Biochemist: The target is a bacterial Roadblock/LAMTOR2 domain-containing protein, with this sequence: MKKESHKMCDITNMKEDKVELDTILEGLKDELPEFVAAAIAGSDGLTISTLTKDSSVDMSMVGAEFASIVSMVSKAGREINAGKLHSSIFSTDNYHILTSQVGETPFFQIICLRSDGNIGKARYLMGKTEARIKEAIL

The starting minibinder is: DEEIEALLKALAIPAKNGGKSIVEFRLPGGRSLLLVYDPLYKDDDDDEKTPPFRIVVFNEDDGSYTYYRAPNLEEFIEAIKEVLEEAKEEAQ

Structure prediction before any mutation:
Amino acid sequence: MKKESHKMCDITNMKEDKVELDTILEGLKDELPEFVAAAIAGSDGLTISTLTKDSSVDMSMVGAEFASIVSMVSKAGREINAGKLHSSIFSTDNYHILTSQVGETPFFQIICLRSDGNIGKARYLMGKTEARIKEAIL
Amino acid sequence: DEEIEALLKALAIPAKNGGKSIVEFRLPGGRSLLLVYDPLYKDDDDDEKTPPFRIVVFNEDDGSYTYYRAPNLEEFIEAIKEVLEEAKEEAQ
Repeated sequence: MKKESHKMCDITNMKEDKVELDTILEGLKDELPEFVAAAIAGSDGLTISTLTKDSSVDMSMVGAEFASIVSMVSKAGREINAGKLHSSIFSTDNYHILTSQVGETPFFQIICLRSDGNIGKARYLMGKTEARIKEAIL
Repeated sequence: DEEIEALLKALAIPAKNGGKSIVEFRLPGGRSLLLVYDPLYKDDDDDEKTPPFRIVVFNEDDGSYTYYRAPNLEEFIEAIKEVLEEAKEEAQ
């Protein structure tokens, strides 16, 4: 054994990281009364952790609907030298969809609230959990 | 530019469902650029041609911010360019 940093990423560590991510999302649900769903996803739209309170909402389909908008905005922002998209809020009649980049990683937090949800509280909680999520992914 | 226009068009996509959009880019020097699209927001000074876009430049260090709006899309695009150039110059 020499310098094997790859041992730190074995299957056992990945399962523990997923459990931690799932725990973080449960905490968000508990603090947000209008919580519908949350996810942690890569820029390609694939989720690595998800939690849905209302099973009638398919979070993978919600994620896909908004992923292309986020991708277009992110690409355009880089092309105009505004840097990476850090966060977004997209509101409709039924939902608020909030995203926030996890540090300098290609991963994002996503929270979906009902339209009467507290966006400000959700933004605050996403900021508080960023470091925990980053540690669990890396 | 065409890239800025494409960005603004993307922000308007959720409005087909009665919605609004806010996106945040982190700028050098501890500031953030927020682009807001809100088709239901109207200022008393706005006329019917005023685009429903707003620019907010937020300073994360002291919590201060500046709002921008423009009477047409061309001036709005120029305002975005000026904000980006100021941020680039301050980072140097």

Structural biologist: Every structure and every effect on binding here is computed rather than measured.

Biochemist: What does Leu7→Ile + Ala10→Ile do in the binder's first helix?

Structural biologist: The pair is predicted to improve binding and becomes the incumbent. Ala10 only grazes the target, whereas Ile10 rests against its Met72, Val73 and Phe90. Ile7 keeps target Ala76 but loses Val73. Fuller coverage of this hydrophobic patch probably helps, though neither edit is isolated.

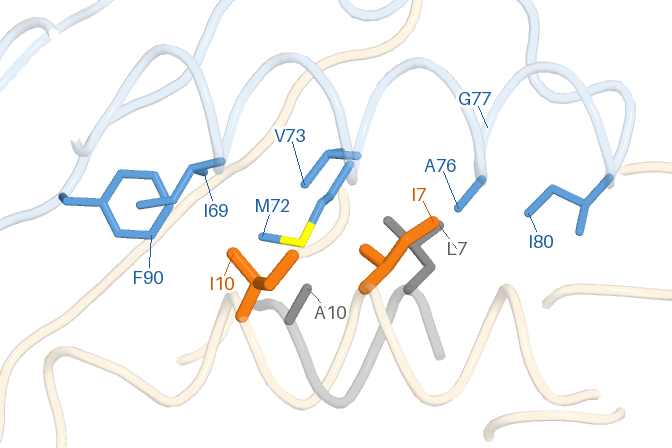
Leu7→Ile + Ala10→Ile near target Met72, Val73, Ala76 and Phe90, with old side chains gray, new ones orange and target residues blue. Each close-up shows one of several predicted models, with close polar atoms joined by dashes; the text follows the consensus of the predictions, so the two can differ.

Biochemist: And Ile10→Thr + Ile22→Thr + Glu24→Lys + Leu84→Asp?

Structural biologist: That underperforms badly in silico. Thr10 retains only target Val73, and Asp84, on the binder's second helix, loses target Ile80 and Ala82. On the binder's first strand, Thr22 keeps its backbone pairing, but Lys24 gives up the salt bridge to target Arg123. Both lost hydrophobic contact and the reversed charge could contribute.

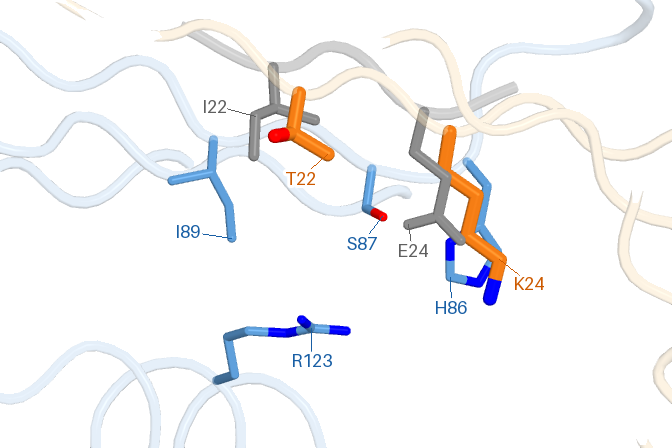
Glu24→Lys + Ile22→Thr beside target His86, Ser87, Ile89 and Arg123.

Biochemist: How about Ile13→Val + Leu84→Tyr?

Structural biologist: Predicted binding is heavily impaired. Val13, in the first helix, merely brushes target Phe90. Tyr84 leaves target Ile80 and lies along the Asn81–Gly83 loop, suggesting that the bulky ring fits poorly where leucine sits.

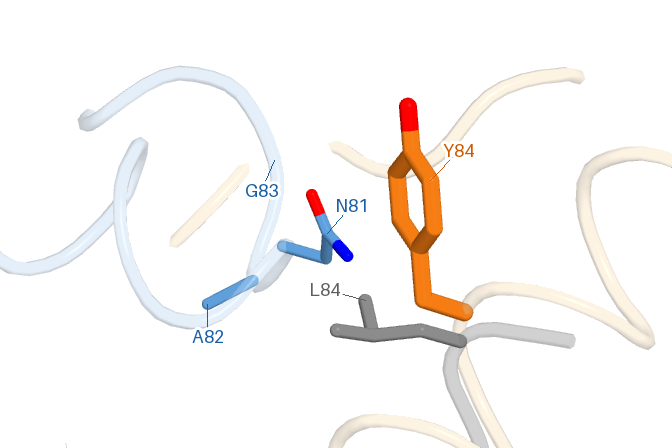
Leu84→Tyr by target Asn81, Ala82 and Gly83, with the old binder overlaid on the new pose.

Biochemist: What comes of Ile10→Leu + Ile22→Thr?

Structural biologist: It falls far below the incumbent in silico. Leu10 keeps target Val73 but loses Met72 and Phe90, so shape may matter as well as hydrophobicity. Thr22 still pairs with the target's backbone, but binder Glu24 loses its salt bridge, and either edit could be responsible.

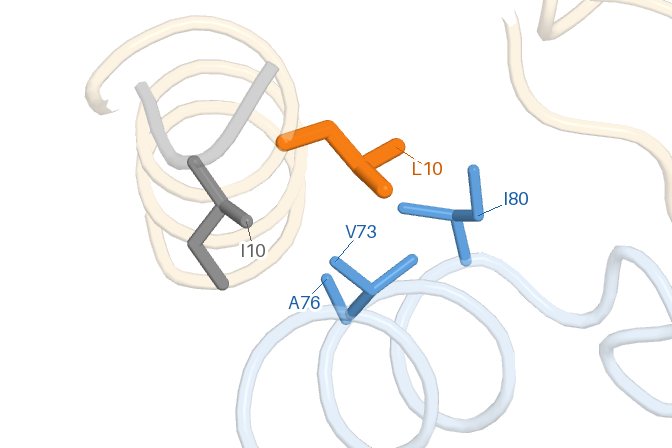
Ile10→Leu near target Val73, Ala76 and Ile80, with the old binder overlaid on the new pose.

Biochemist: And Gly19→Asn + Val23→Tyr?

Structural biologist: They are predicted to impair binding. Asn19, in a loop, meets target Thr92, and Tyr23 extends beyond target Leu85 to Val73, Ser88 and Phe90. Those added contacts don't explain the decline. Burying a hydroxyl or losing glycine's flexibility might.

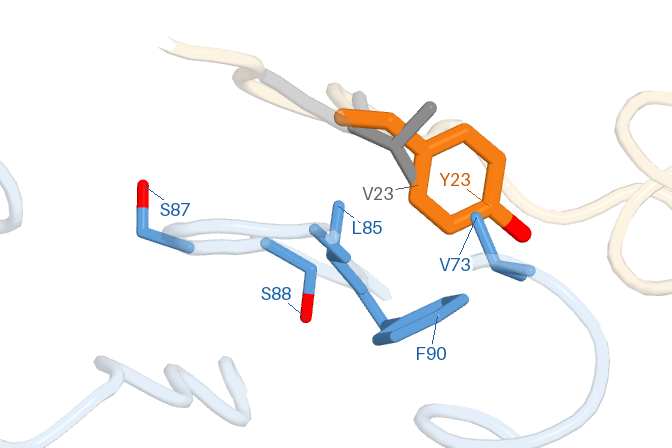
Val23→Tyr among target Val73, Leu85, Ser88 and Phe90.

Biochemist: What happens with Ile4→Tyr + Phe25→Gln?

Structural biologist: The design underperforms severely in silico, and its placement becomes too uncertain to read contacts. In the incumbent, Ile4 touches target Ile80, while Phe25 nestles among target Val73, Gly77, Ala82, Lys84 and Leu85. A polar amide probably fills that largely nonpolar pocket poorly, though Tyr4 may also hurt.

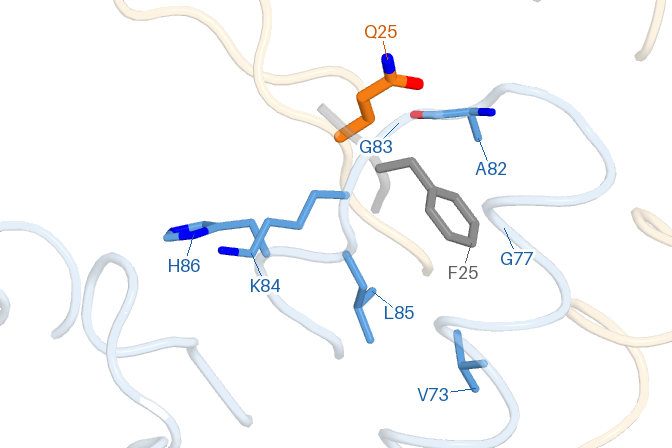
Phe25→Gln with target Val73, Gly77, Ala82, Lys84 and Leu85.

Biochemist: What about Glu3→Ala + Phe25→Tyr?

Structural biologist: Predicted binding is essentially unchanged, so the incumbent stays. Tyr25 keeps a ring in the pocket and hydrogen-bonds to the backbone of target Val73, which may offset burying its hydroxyl. Ala3 removes a negative charge near target Glu79 but loses contact with Ile80.

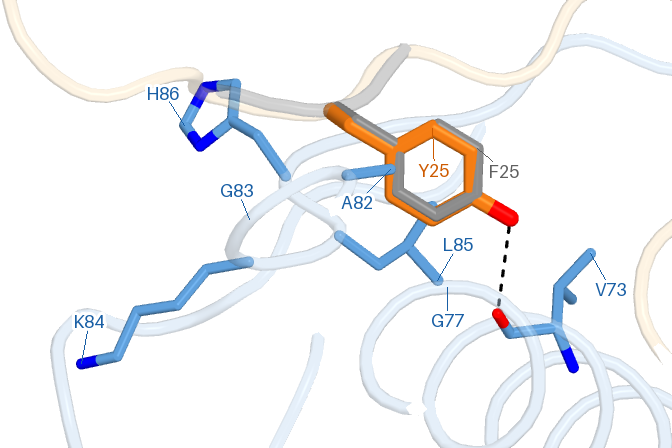
Phe25→Tyr among target Val73, Gly77, Ala82 and Leu85.

Biochemist: And Ile22→Tyr + Glu24→Ser?

Structural biologist: A large impairment of binding is predicted. Both positions keep their backbone hydrogen bonds, and Tyr22 adds contact with target Ile89. Ser24, however, loses glutamate's hydrogen bond to target Ser87 and salt bridge to Arg123. Backbone pairing alone seems insufficient.

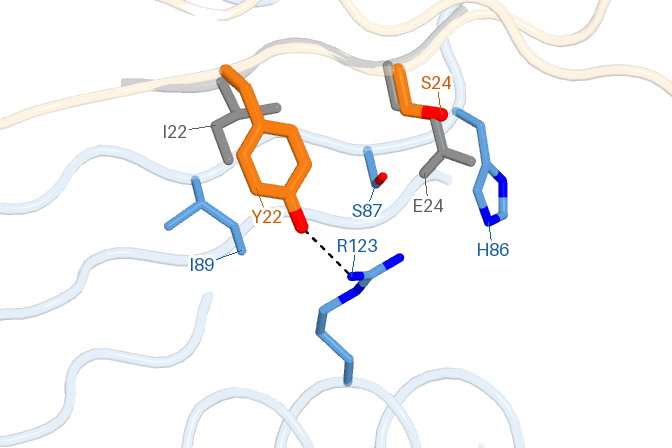
Glu24→Ser + Ile22→Tyr beside target Ser87, Ile89 and Arg123.

Biochemist: How does Ile7→Leu + Val23→Leu fare?

Structural biologist: It draws level in silico and isn't kept. Both leucines reach target Val73, and Leu23 adds Phe90. Meanwhile binder Ile10 loses Phe90 and binder Phe25 loses target Gly77, so contact seems mainly redistributed.

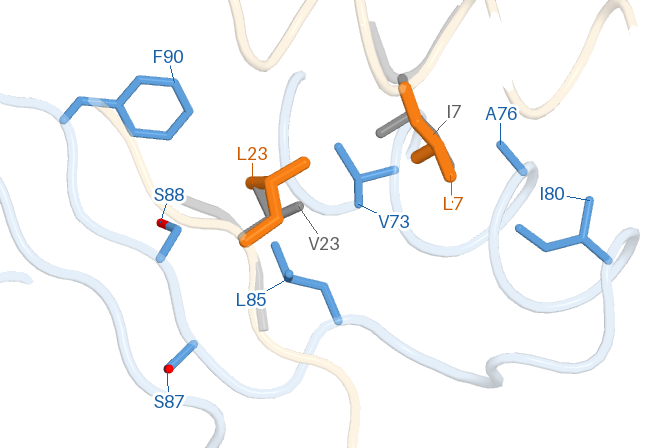
Val23→Leu + Ile7→Leu near target Val73, Ala76, Leu85 and Phe90.

Biochemist: What of Glu3→Arg + Pro14→Tyr + Arg26→Gln + Leu84→Met?

Structural biologist: This set underperforms by a wide margin in silico. Arg3 hardly reaches target Glu79, despite their opposite charges. Gln26 trades arginine's hydrogen bond to target His86 for a backbone bond to Lys84, and Met84 loses target Ile80. Tyr14 gains target Ile69, apparently too little to compensate.

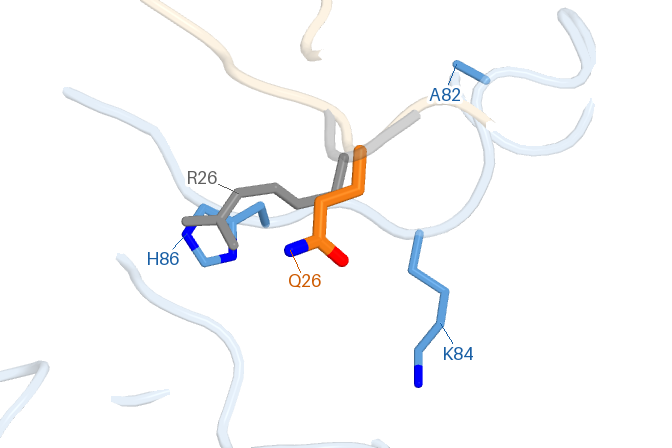
Arg26→Gln beside target Ala82, Lys84 and His86.

Biochemist: And Ala6→Ile + Val23→Ile?

Structural biologist: Binding is predicted to improve, making this the incumbent. Ile23 exchanges valine's contact with target Leu85 for Val73 and Phe90, bridging the target's helix and strand with a branched side chain suited to strands. Position 6, in the first helix, has no lasting target contact before or after, though an indirect contribution is possible.

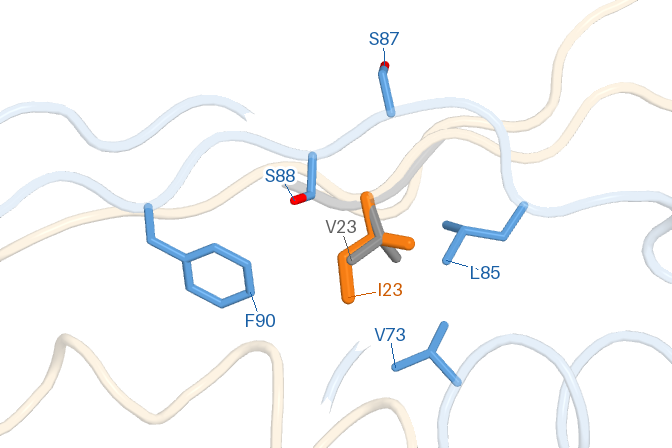
Val23→Ile among target Val73, Leu85 and Phe90.

Biochemist: What does Glu3→Ala + Pro14→Asp do?

Structural biologist: It underperforms in silico. Ala3 retains only target Ala76. Pro14 lies against target Phe90, whereas Asp14 just skims Thr92. Since Ala3 also appears in a neutral round, I suspect the swap of nonpolar proline for a charge.

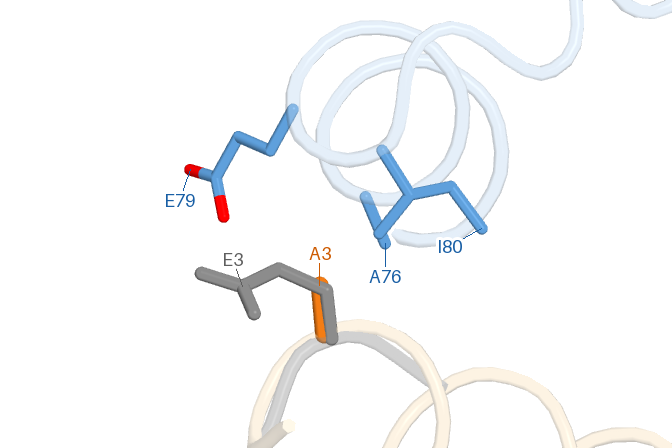
Glu3→Ala near target Ala76, Glu79 and Ile80.

Biochemist: And Ile22→Val + Phe25→His?

Structural biologist: Together they are predicted to impair binding sharply. Val22 keeps its backbone bond to target Ile89 but loses the side-chain contact. His25 no longer reaches target Val73 or Gly77, suggesting that a smaller, more polar ring underfills the pocket.

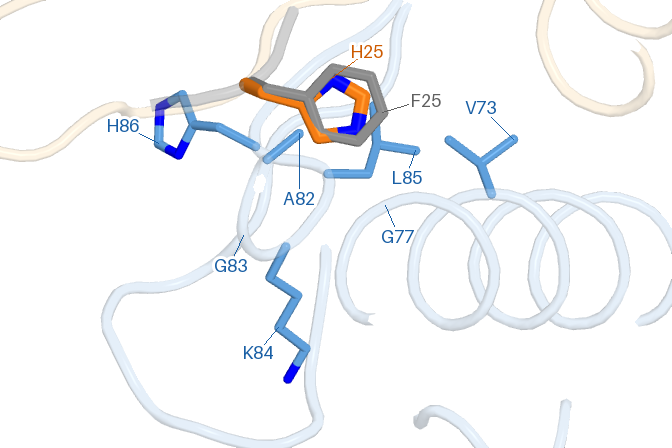
Phe25→His among target Val73, Gly77, Ala82 and Leu85.

Biochemist: How about Lys20→Ser + Ile23→Phe?

Structural biologist: The pair matches the incumbent in silico without replacing it. Ser20 preserves the backbone bond to target Ser91, and Phe23 adds target Leu85 and Ser88. Losses may offset that: binder Ile10 leaves target Phe90, and binder Phe25 leaves Gly77.

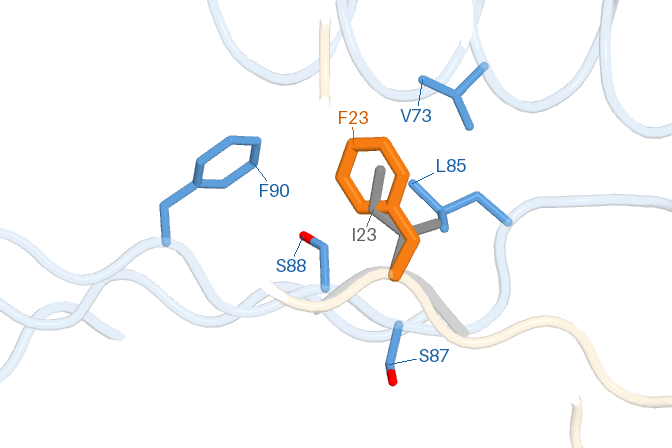
Ile23→Phe among target Val73, Leu85, Ser88 and Phe90.

Biochemist: And Glu3→Gly + Asn17→Thr + Lys20→Ser + Ile23→Phe?

Structural biologist: This outperforms the incumbent in silico, and all four edits carry forward. Ser20 and Phe23 behave as in the previous round, which points to the other two edits making the difference. Gly3 removes the negative charge near target Glu79, and binder Ile6 now meets target Ala76, so the helix may settle better. Thr17, like asparagine, only grazes target Thr92 and Asp93.

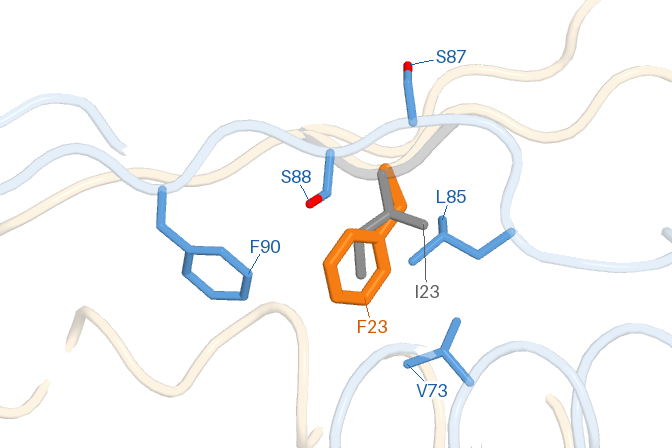
Ile23→Phe with target Val73, Leu85, Ser88 and Phe90.

Biochemist: What happens with Leu8→Val + Val36→Ile?

Structural biologist: They are predicted to impair binding. Neither position, in the first helix and second strand respectively, touches the target consistently before or after, so contacts offer no explanation. The binder's own fold may be affected.

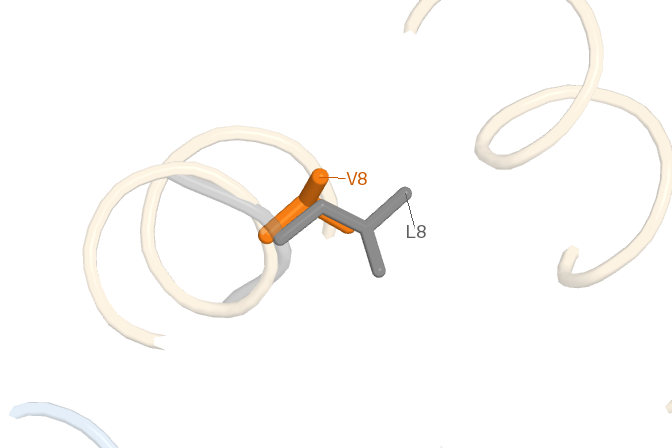
Leu8→Val, with no target residue close enough to draw.

Biochemist: And Ile7→Tyr + Ile22→Leu + Phe23→Trp + Phe25→Asn?

Structural biologist: The result underperforms drastically in silico, with no reliable docking arrangement. The incumbent's Ile7, Phe23 and Phe25 all converge on target Val73. Larger rings may crowd that area while asparagine leaves the pocket underfilled, but the effects can't be separated.

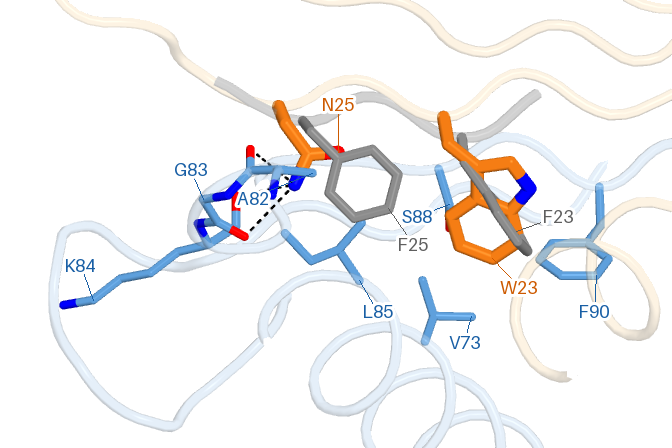
Phe23→Trp + Phe25→Asn with target Val73, Ala82, Leu85 and Phe90.

Biochemist: What about Asp1→Met + Ser20→Glu + Ile22→Leu + Leu84→Ile?

Structural biologist: Predicted binding holds steady, and the incumbent stays. Met1 loses a fleeting touch on target Ile80. Glu20 keeps the backbone bond to target Ser91, Leu22 still lies against target Ile89, and Ile84 retains target Ile80 and Ala82 while adding Asn81. The main contacts survive, which probably explains the tie.

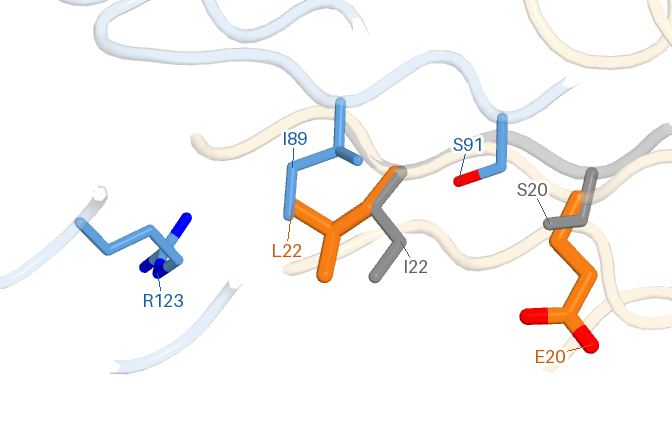
Ile22→Leu + Ser20→Glu beside target Ile89, Ser91 and Arg123.

Biochemist: And Ile10→Val + Ser21→Phe + Ile22→Leu + Glu24→His?

Structural biologist: That is predicted to impair binding greatly. Val10 trades target Met72 for Ile69 and Phe90. Phe21 touches Phe90 as serine does, while binder Pro14 loses it. Leu22 loses side-chain contact with target Ile89, and His24 forfeits the Ser87 side-chain bond and Arg123 salt bridge. Those last losses echo the other Glu24 replacements, though none is tested alone.

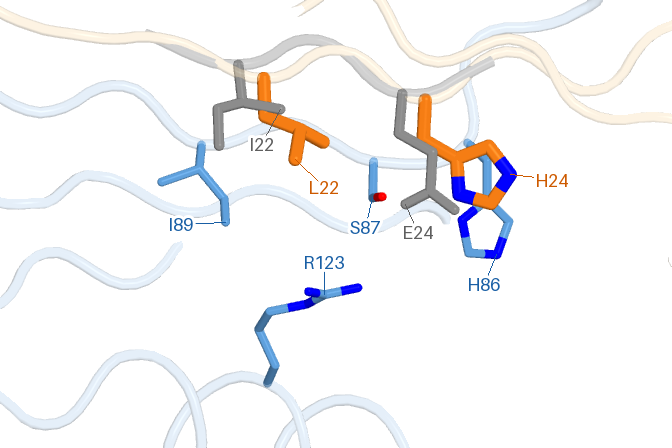
Glu24→His + Ile22→Leu beside target His86, Ser87, Ile89 and Arg123.

Biochemist: Which design is best overall?

Structural biologist: The incumbent from round 15, which far outperforms the start in silico and has a confidently predicted interface. It carries Glu3→Gly + Ala6→Ile + Leu7→Ile + Ala10→Ile + Asn17→Thr + Lys20→Ser + Val23→Phe: DEGIEIILKILAIPAKTGGSSIFEFRLPGGRSLLLVYDPLYKDDDDDEKTPPFRIVVFNEDDGSYTYYRAPNLEEFIEAIKEVLEEAKEEAQ

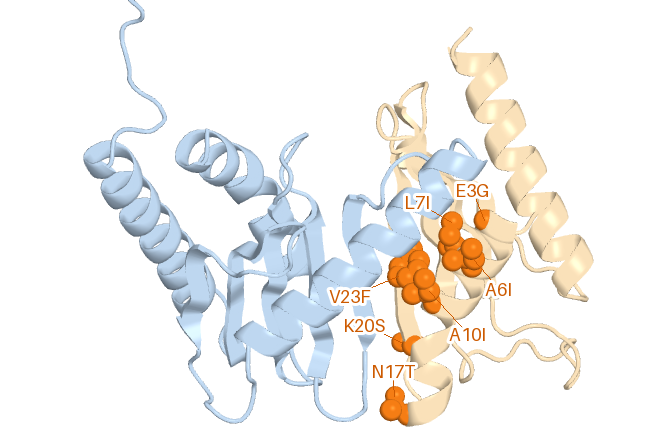
The final complex, with the target pale blue, the binder pale orange and side chains that differ from the start as orange spheres.

Biochemist: So what does this target want from a binder?

Structural biologist: The predictions favor a strand whose positions 20, 22 and 24 pair with the target's backbone between His86 and Ser91. Along it, they favor isoleucine or leucine at 22, a hydrophobic residue such as isoleucine or phenylalanine at 23, glutamate at 24 for target Ser87 and Arg123, phenylalanine or tyrosine in the pocket at 25, and arginine at 26 for target His86.

They also favor nonpolar cover for the target's helix and neighboring Phe90: binder Ile4, Ile6, Ile7, Ile10 and Pro14, plus leucine or isoleucine at 84 against target Ile80 and Ala82. The best design also leaves position 3 uncharged beside target Glu79.

Mostly on the evidence of combined edits, the predictions argue against replacing Glu24 or Ile10, putting glutamine, asparagine or histidine at 25, placing aspartate at 14 or 84, and giving up position 84's contact with target Ile80.